# Fitting a nanobody to Syd

How can one binder satisfy a surface that mixes charges with greasy side chains? This site on Syd, from *Idiomarina loihiensis*, sets acidic and basic groups among leucines and aromatic rings, and any polar group that becomes buried needs a partner to replace water.

Syd sequence: MKTLEESIDALMTRYKENVPVRYTEYVEEWNSPIYGTVIDENTVEWTPCRQPEALNFDDLESALEMSFHQSIKTLFGRWYAGDLALDYQGHTISLLQTQSAEDGERLLENITGHILMKRRLKQPETVFIGLGSEDDGLLVTIDNQSGAVGLEWVGKEQHDVLSDSLAAWLDNCQPQVETDKNS

Starting nanobody: EVQLVESGGGLVQAGGSLRLFCAASGFTVSDNYMAWLRQAPGKRREWVALIHSSGYTDYADSVKDRFTISRDNAKNTVSLQMNSLKPEDTAIYFCAAKTPYRWRSTEYDYWGQGTQVTVSS

The two are predicted to dock like this:
């Protein structure tokens, strides 16, 4: 039986095999550990690398007076990577990652804003892990209490549960194969 | 449809104060990354201030301690209080917004049309 860590690592391996050259936005000041060959002033090749120290949620948990589901902490604490372009049952998903420790701090600020929004709206607390790459405002989220992976529009509750667990969901995601460079 | 509409610009003497407003429709300001930018004639647009969906604020060094960004969630507005104004602050000021879910993007998703601020010496 695969652990969540094994499912994340297997996905990363499949991604590298199916997307052998990976590009992301180049910003020299970011000095991301994933950066490889600079292609031009705005574009760099990247390769995933393990976080030497996992992104730490403790201060945020204290400030928000909550505990995050372990799958959220494991997902965002394992690799530095660019966002992964994935297919899940015919749906195009961008699985969110962090590119550096500084990028992780920005993720935590954005998670804070999302949680505060859910509390204001009196909705179950979720944490975003992905974006529908073709739909404005469509998120892939983890329900913080159950660990369920689902779809939700920004400002709404999960309307479609995709999997009871992150590990199972990741095992059914495949890298999006680029059909051409112009799409 | 998303719209951002700036107001409150005008002519003011150096050392004076002015308050800009940005009214948003089609989305909730507290759920987004909101910013003010400005562009002086013949110069590139520059970032001035931001307010994060978490409530965190930050400022460009040139305006720090003189300008204050804030929001009014009941009115769905963002404002920029500008104190101790200098002629160098003369510019068109833009309200802009972006989703916190693409936080690494350097581009804003929505822009207002801008409001002119002129500071006379």
């Amino acid at each position: 039986m695969k652990t969540l860590e094994e499912s994340i690592d297997a996905l990363m391996t499949r991604y590298k095999e199916n997307v052998p050259v990976r590009y992301t936005e180049y910003v020299e000041e970011w000095n991301s550990p994933i950066y490889g060959t600079v292609i031009d002033e705005n574009t760099v090749e990247w390769t995933p690398c393990r976080q030497p120290e996992a992104l730490n949620f403790d201060d945020l948990e204290s400030a928000l007076e909550m505990s995050f589901h372990q799958s959220i902490k494991t997902l965002f604490g394992r690799w530095y990577a660019g966002d992964l372009a994935l297919d899940y049952q015919g749906h195009t998903i961008s699985l969110l990652q962090t590119q550096s420790a500084e990028d992780g701090e920005r993720l935590l600020e954005n998670i804070t804003g999302h949680i505060l929004m859910k509390r204001r709206l009196k909705q179950p607390e979720t944490v975003f892990i992905g974006l529908g790459s073709e739909d404005d405002g469509l998120l892939v989220t983890i329900d913080n209490q159950s660990g369920a992976v689902g779809l939700e529009w920004v400002g709404k509750e999960q309307h479609d549960v995709l999997s009871d667990s992150l590990a199972a969901w990741l095992d059914n995601c495949q890298p999006q194969v680029e059909t051409d460079k112009n799409s | 449809e998303v719209q951002l509409v700036e107001s409150g610009g005008g002519l003011v003497q150096a050392g004076g104060s002015l308050r800009l407003f940005c009214a948003a429709s089609g989305f909730t300001v507290s759920d987004n990354y909101m910013a003010w930018l400005r562009q002086a004639p013949g110069k590139r647009r520059e970032w001035v201030a931001l307010i994060h969906s978490s409530g965190y604020t930050d400022y460009a060094d040139s305006v720090k301690d003189r300008f204050t960004i804030s929001r009014d969630n009941a009115k769905n507005t963002v404002s920029l209080q500008m104190n101790s104004l200098k002629p160098e602050d003369t510019a068109i000021y833009f309200c802009a917004a972006k989703t916190p879910y693409r936080w690494r993007s350097t581009e804003y998703d929505y822009w207002g049309q801008g409001t002119q601020v002129t500071v006379s010496s």

Every structure and effect here is predicted, and none is measured. Each trial mutates the reference, the best nanobody so far. Numbering runs sequentially along each chain, and the CDRs are the nanobody's binding loops.

## Trial 1

Tyr56 in CDR2 grazes Syd's Glu109, while Thr99 in CDR3 has no steady partner. Is Tyr56Arg with Thr99Ile a gain-of-binding variant?

No, it loses predicted binding. Arg56 forms a salt bridge with Glu109, but the nanobody's His52 lets go of Syd's Glu109 and Asn110, which may outweigh it. Neither mutation can be blamed alone.

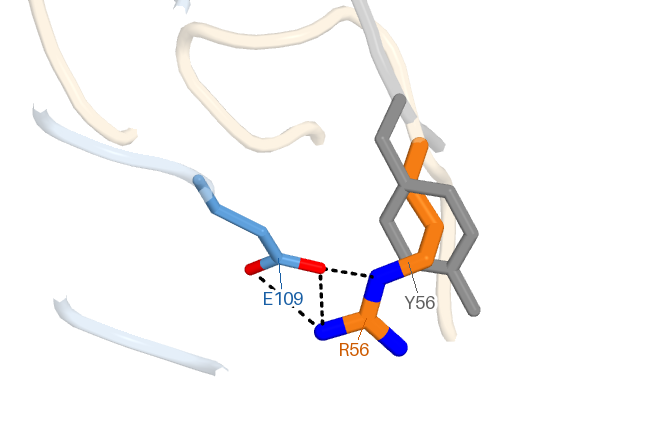
Tyr56Arg beside Syd's Glu109, with the old side chain gray, the new one orange and target residues blue. These views use one predicted model apiece and draw its polar contacts as dashes; the text counts only contacts that most of the models share.

## Trial 2

True or false: Tyr56Ser, removing the ring that brushes Syd's Glu109, would boost affinity?

True, predicted affinity rises, and this becomes the reference. Ser56 hydrogen-bonds to Glu109, probably because the shorter side chain places its hydroxyl better.

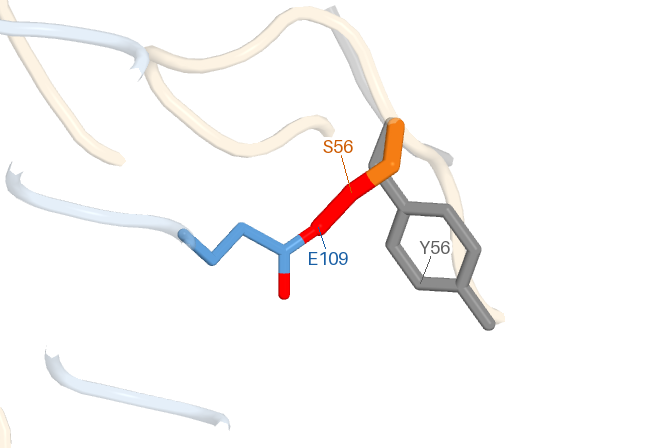
Tyr56Ser beside Syd's Glu109.

## Trial 3

In CDR3, Arg104 pairs with Syd's Asp83 and Asp103, lies against Trp30 and Gln99, and hydrogen-bonds to the Gln97 backbone. Its neighbor Ser105 lacks a steady contact. Do Arg104His and Ser105Arg send binding up, down or leave it flat?

Flat, by prediction. His104 keeps Trp30 and hydrogen-bonds to Asp83, while Arg105 pairs with Syd's Glu134, perhaps offsetting the lost salt bridges.

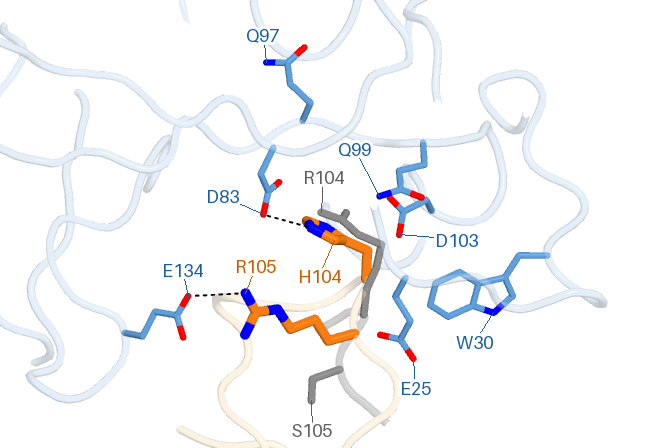
Arg104His and Ser105Arg among Syd's Trp30, Asp83, Asp103 and Glu134.

## Trial 4

Ser56 hydrogen-bonds to Syd's Glu109, and CDR3's Thr106 skims Syd's Glu25. Should Ser56Arg with Thr106Tyr count as a gain?

No, computed binding is neutral. Arg56 makes a salt bridge with Glu109 and Tyr106 rests against Glu25, possibly just repaying the loss of serine's hydrogen bond.

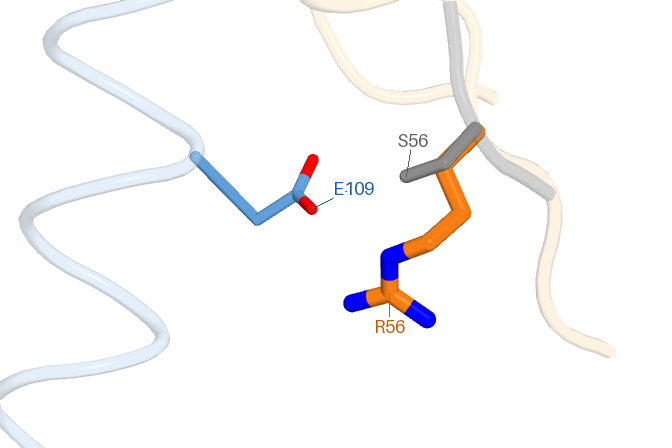
Ser56Arg beside Syd's Glu109.

## Trial 5

Ser56 still holds Syd's Glu109, while the nanobody's own Asp109, in CDR3, has no steady partner. Is it true that Ser56Arg with Asp109Gln would raise affinity?

Yes, modelled affinity rises slightly, and both mutations enter the reference. Arg56 pairs with Glu109 despite approaching Syd's positive Arg106, and Gln109 grazes Syd's Asp136. Added positive charge may suit these acids.

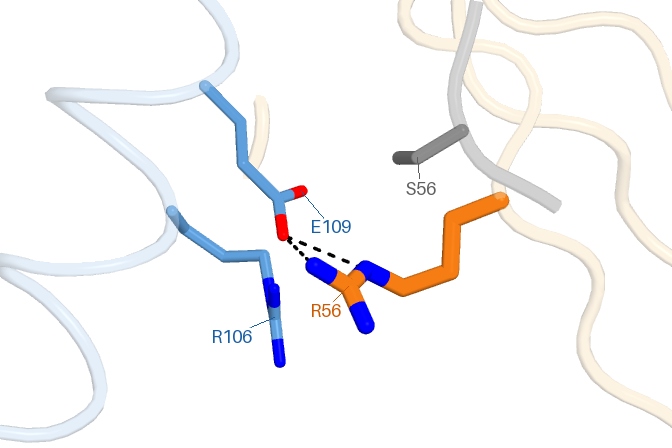
Ser56Arg near Syd's Arg106 and Glu109.

## Trial 6

CDR2's Ser54 sits against Syd's Glu109, and CDR3's Arg102 against Syd's Leu131. Up, down or flat: where do Ser54Lys and Arg102Phe take binding?

Far down, in the prediction. Lys54 hydrogen-bonds to the Glu109 backbone and Phe102 keeps Leu131, but the nanobody's Asp31 loses Syd's Met117 and Arg120. A new salt bridge from framework Arg44 to Syd's Glu41 suggests that the nanobody shifts.

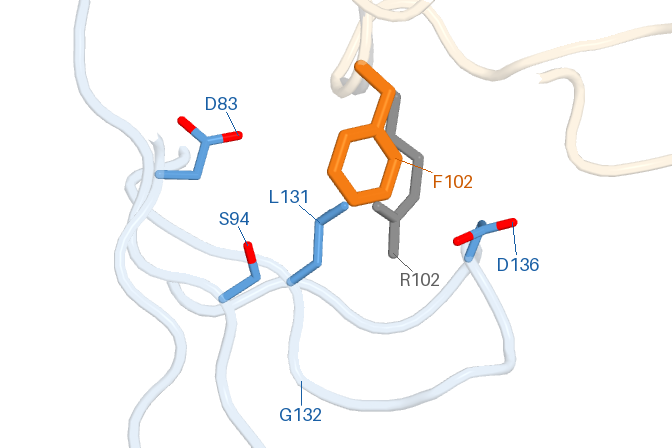
Arg102Phe near Syd's Asp83, Leu131 and Asp136.

## Trial 7

CDR1's Asp31 touches Syd's Met117 and pairs with Arg120, while the nanobody's Arg102 leans on Syd's Leu131. Does Asp31Val with Arg102Ile gain binding?

No, the predicted loss is large. Val31 and Ile102 keep the hydrophobic contacts, but the salt bridge disappears. This trial and the previous one both sacrifice that bridge and Arg102, so either loss could be responsible.

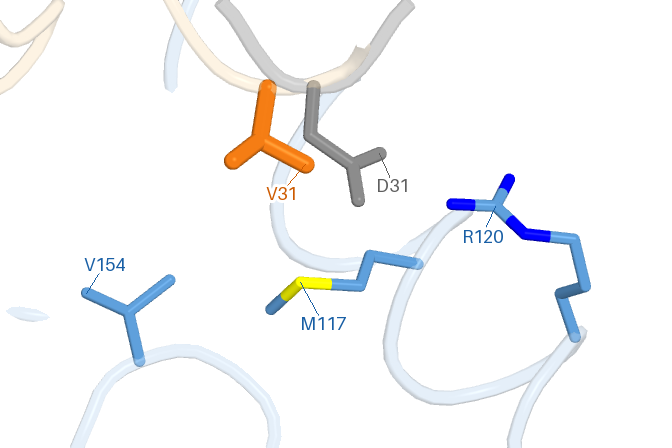
Asp31Val near Syd's Met117 and Arg120.

## Trial 8

CDR2's Ser53 and CDR3's Gln109 only brush Syd's Asn110 and Asp136, respectively. True or false: Ser53Met with Gln109Asp would strengthen binding?

False, expected affinity stays level. Met53 covers Syd's Gly113, and the nanobody's Arg102 pairs with Syd's Asp135. Asp109 also approaches that acid, and repulsion may cancel the gains.

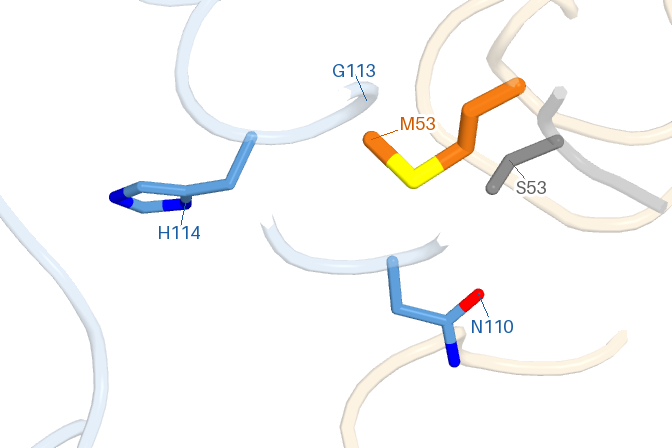
Ser53Met near Syd's Asn110, Gly113 and His114.

## Trial 9

CDR3's Pro100 rests on Syd's Asn110 and makes a backbone hydrogen bond to it, while Gln109 skims Syd's Asp136. With Pro100Ile and Gln109Asp, is binding up, down or flat?

Slightly up, as computed, and both mutations carry forward. Ile100 preserves proline's contacts and reaches Syd's His114, while Asp109 has no steady partner. The wider packing plausibly helps, though it is not tested alone.

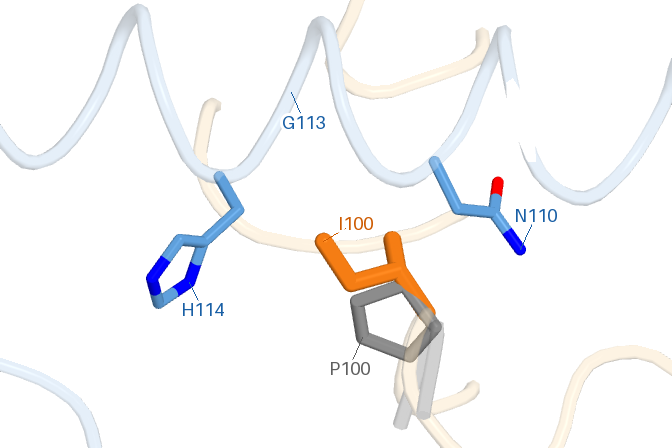
Pro100Ile beside Syd's Asn110, Gly113 and His114.

## Trial 10

CDR1's Thr28 scarcely reaches Syd's Arg120, and CDR2's His52 grazes Syd's Glu109. Is Thr28Gln with His52Asn a gain-of-binding variant?

No, predicted binding is about the same. Gln28 remains marginal, and Asn52 hydrogen-bonds to Glu109, perhaps gaining little over the water it replaces.

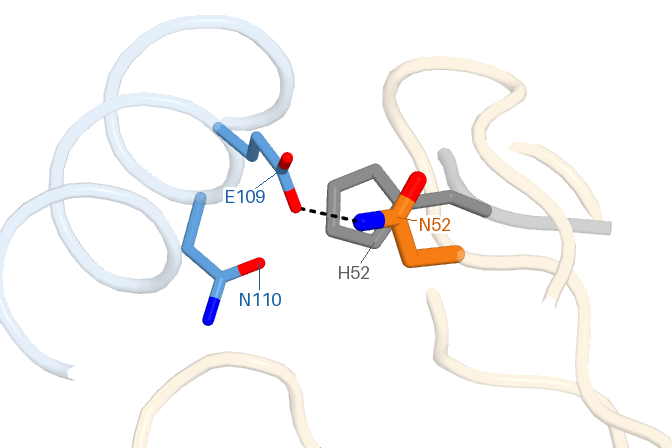
His52Asn beside Syd's Glu109 and Asn110.

## Trial 11

CDR3's Ser105 and Thr106 both lightly touch Syd's Glu25. True or false: Ser105Lys with Thr106His would boost affinity?

True, modelled affinity edges up, and the reference takes both. Lys105 still only grazes Glu25, whereas His106 hydrogen-bonds to it and meets Syd's Val27. A polar ring seems suited to that pair, although lysine's charge may also contribute.

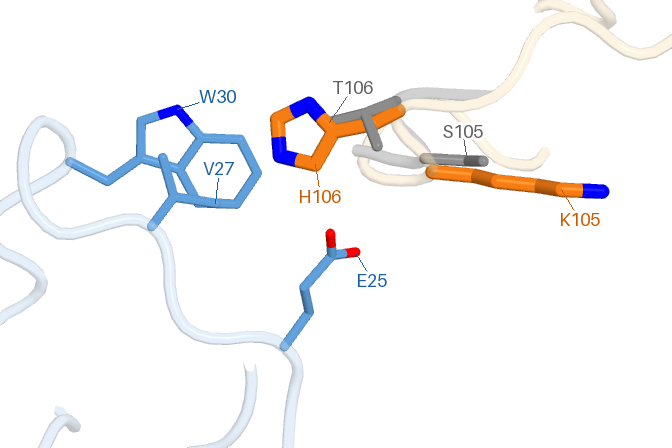
Ser105Lys and Thr106His near Syd's Glu25, Val27 and Trp30.

## Trial 12

Ile100 lies along Syd's helix at Asn110, Gly113 and His114, with a backbone hydrogen bond to Asn110. Up, down or flat for Ile100Tyr?

Predicted binding goes sharply down. Tyr100 hydrogen-bonds to His114 and reaches Syd's Phe128, but loses Gly113 and the backbone bond. The nanobody's His52 also releases Asn110. The ring is probably too bulky to fit without displacing its neighbors.

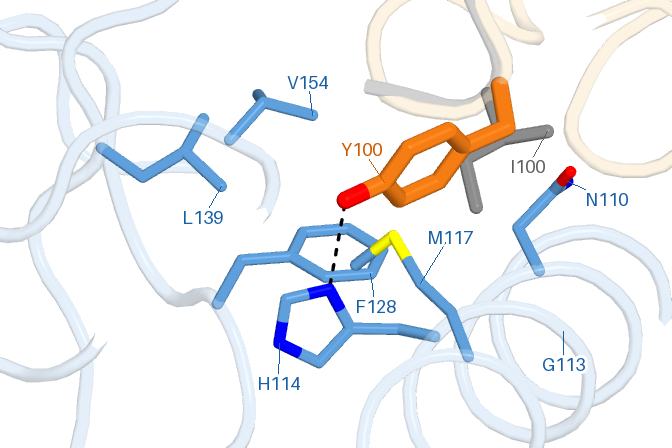
Ile100Tyr among Syd's Asn110, Gly113, His114 and Phe128.

## Trial 13

Ile100 holds that same helix, and His106 engages Syd's Glu25 and Val27. Should Ile100Leu with His106Thr be considered a gain?

No, computed binding probably falls. Leu100 keeps Asn110 and Gly113 but misses His114, and Thr106 merely brushes Glu25. Thinner contact at either position could explain it.

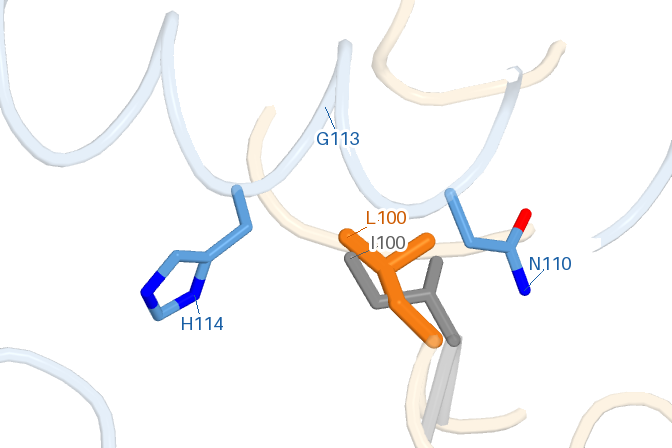
Ile100Leu beside Syd's Asn110, Gly113 and His114.

## Trial 14

Ser54 hydrogen-bonds to Syd's Glu109 and touches Thr112, while His106 holds Syd's Glu25 and Val27. Is it true that Ser54Thr with His106Thr would improve affinity?

No, predicted affinity stays level. Thr54 keeps only Thr112, and Thr106 skims Glu25. New contacts from the nanobody's Tyr33 to Syd's Asn110 may compensate.

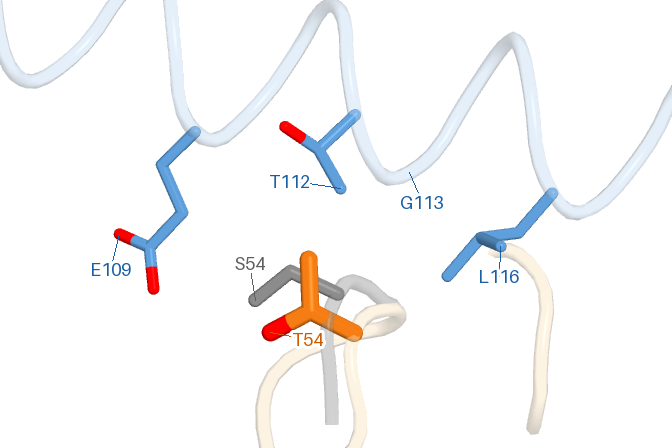
Ser54Thr near Syd's Glu109 and Thr112.

## What Syd asks of a binder

The best design comes from trial 11 and carries Tyr56Arg, Pro100Ile, Ser105Lys and Thr106His. It is predicted to bind far better than the start, with a confidently modelled interface.

Final nanobody: EVQLVESGGGLVQAGGSLRLFCAASGFTVSDNYMAWLRQAPGKRREWVALIHSSGRTDYADSVKDRFTISRDNAKNTVSLQMNSLKPEDTAIYFCAAKTIYRWRKHEYDYWGQGTQVTVSS

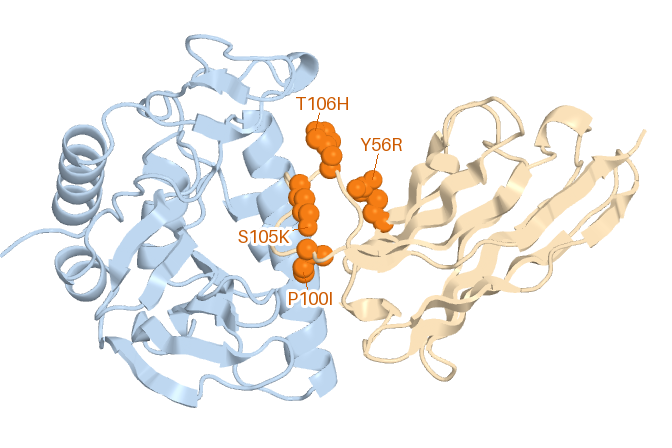
The final complex, with Syd pale blue, the nanobody pale orange and side chains that differ from the start as orange spheres.

The predictions favor an interface carried by CDR3. Its aromatic residues, never varied here, cover hydrophobic patches: Tyr101 meets Syd's Phe128, Leu139 and Val154, and Trp103 meets Syd's Leu96 and Leu107. At nanobody position 100, isoleucine fares best, following the helix while preserving the backbone bond to Syd's Asn110.

Around this core, the favored design gives Syd's charges partners: the nanobody offers Asp31 to Arg120, Ser54 and Arg56 to Glu109, Arg104 to Asp83 and Asp103, and His106 to Glu25. Serine also serves at position 56. The predictions argue against tyrosine at position 100, and against combinations that replace Arg102 with a hydrophobic residue while breaking Asp31's salt bridge.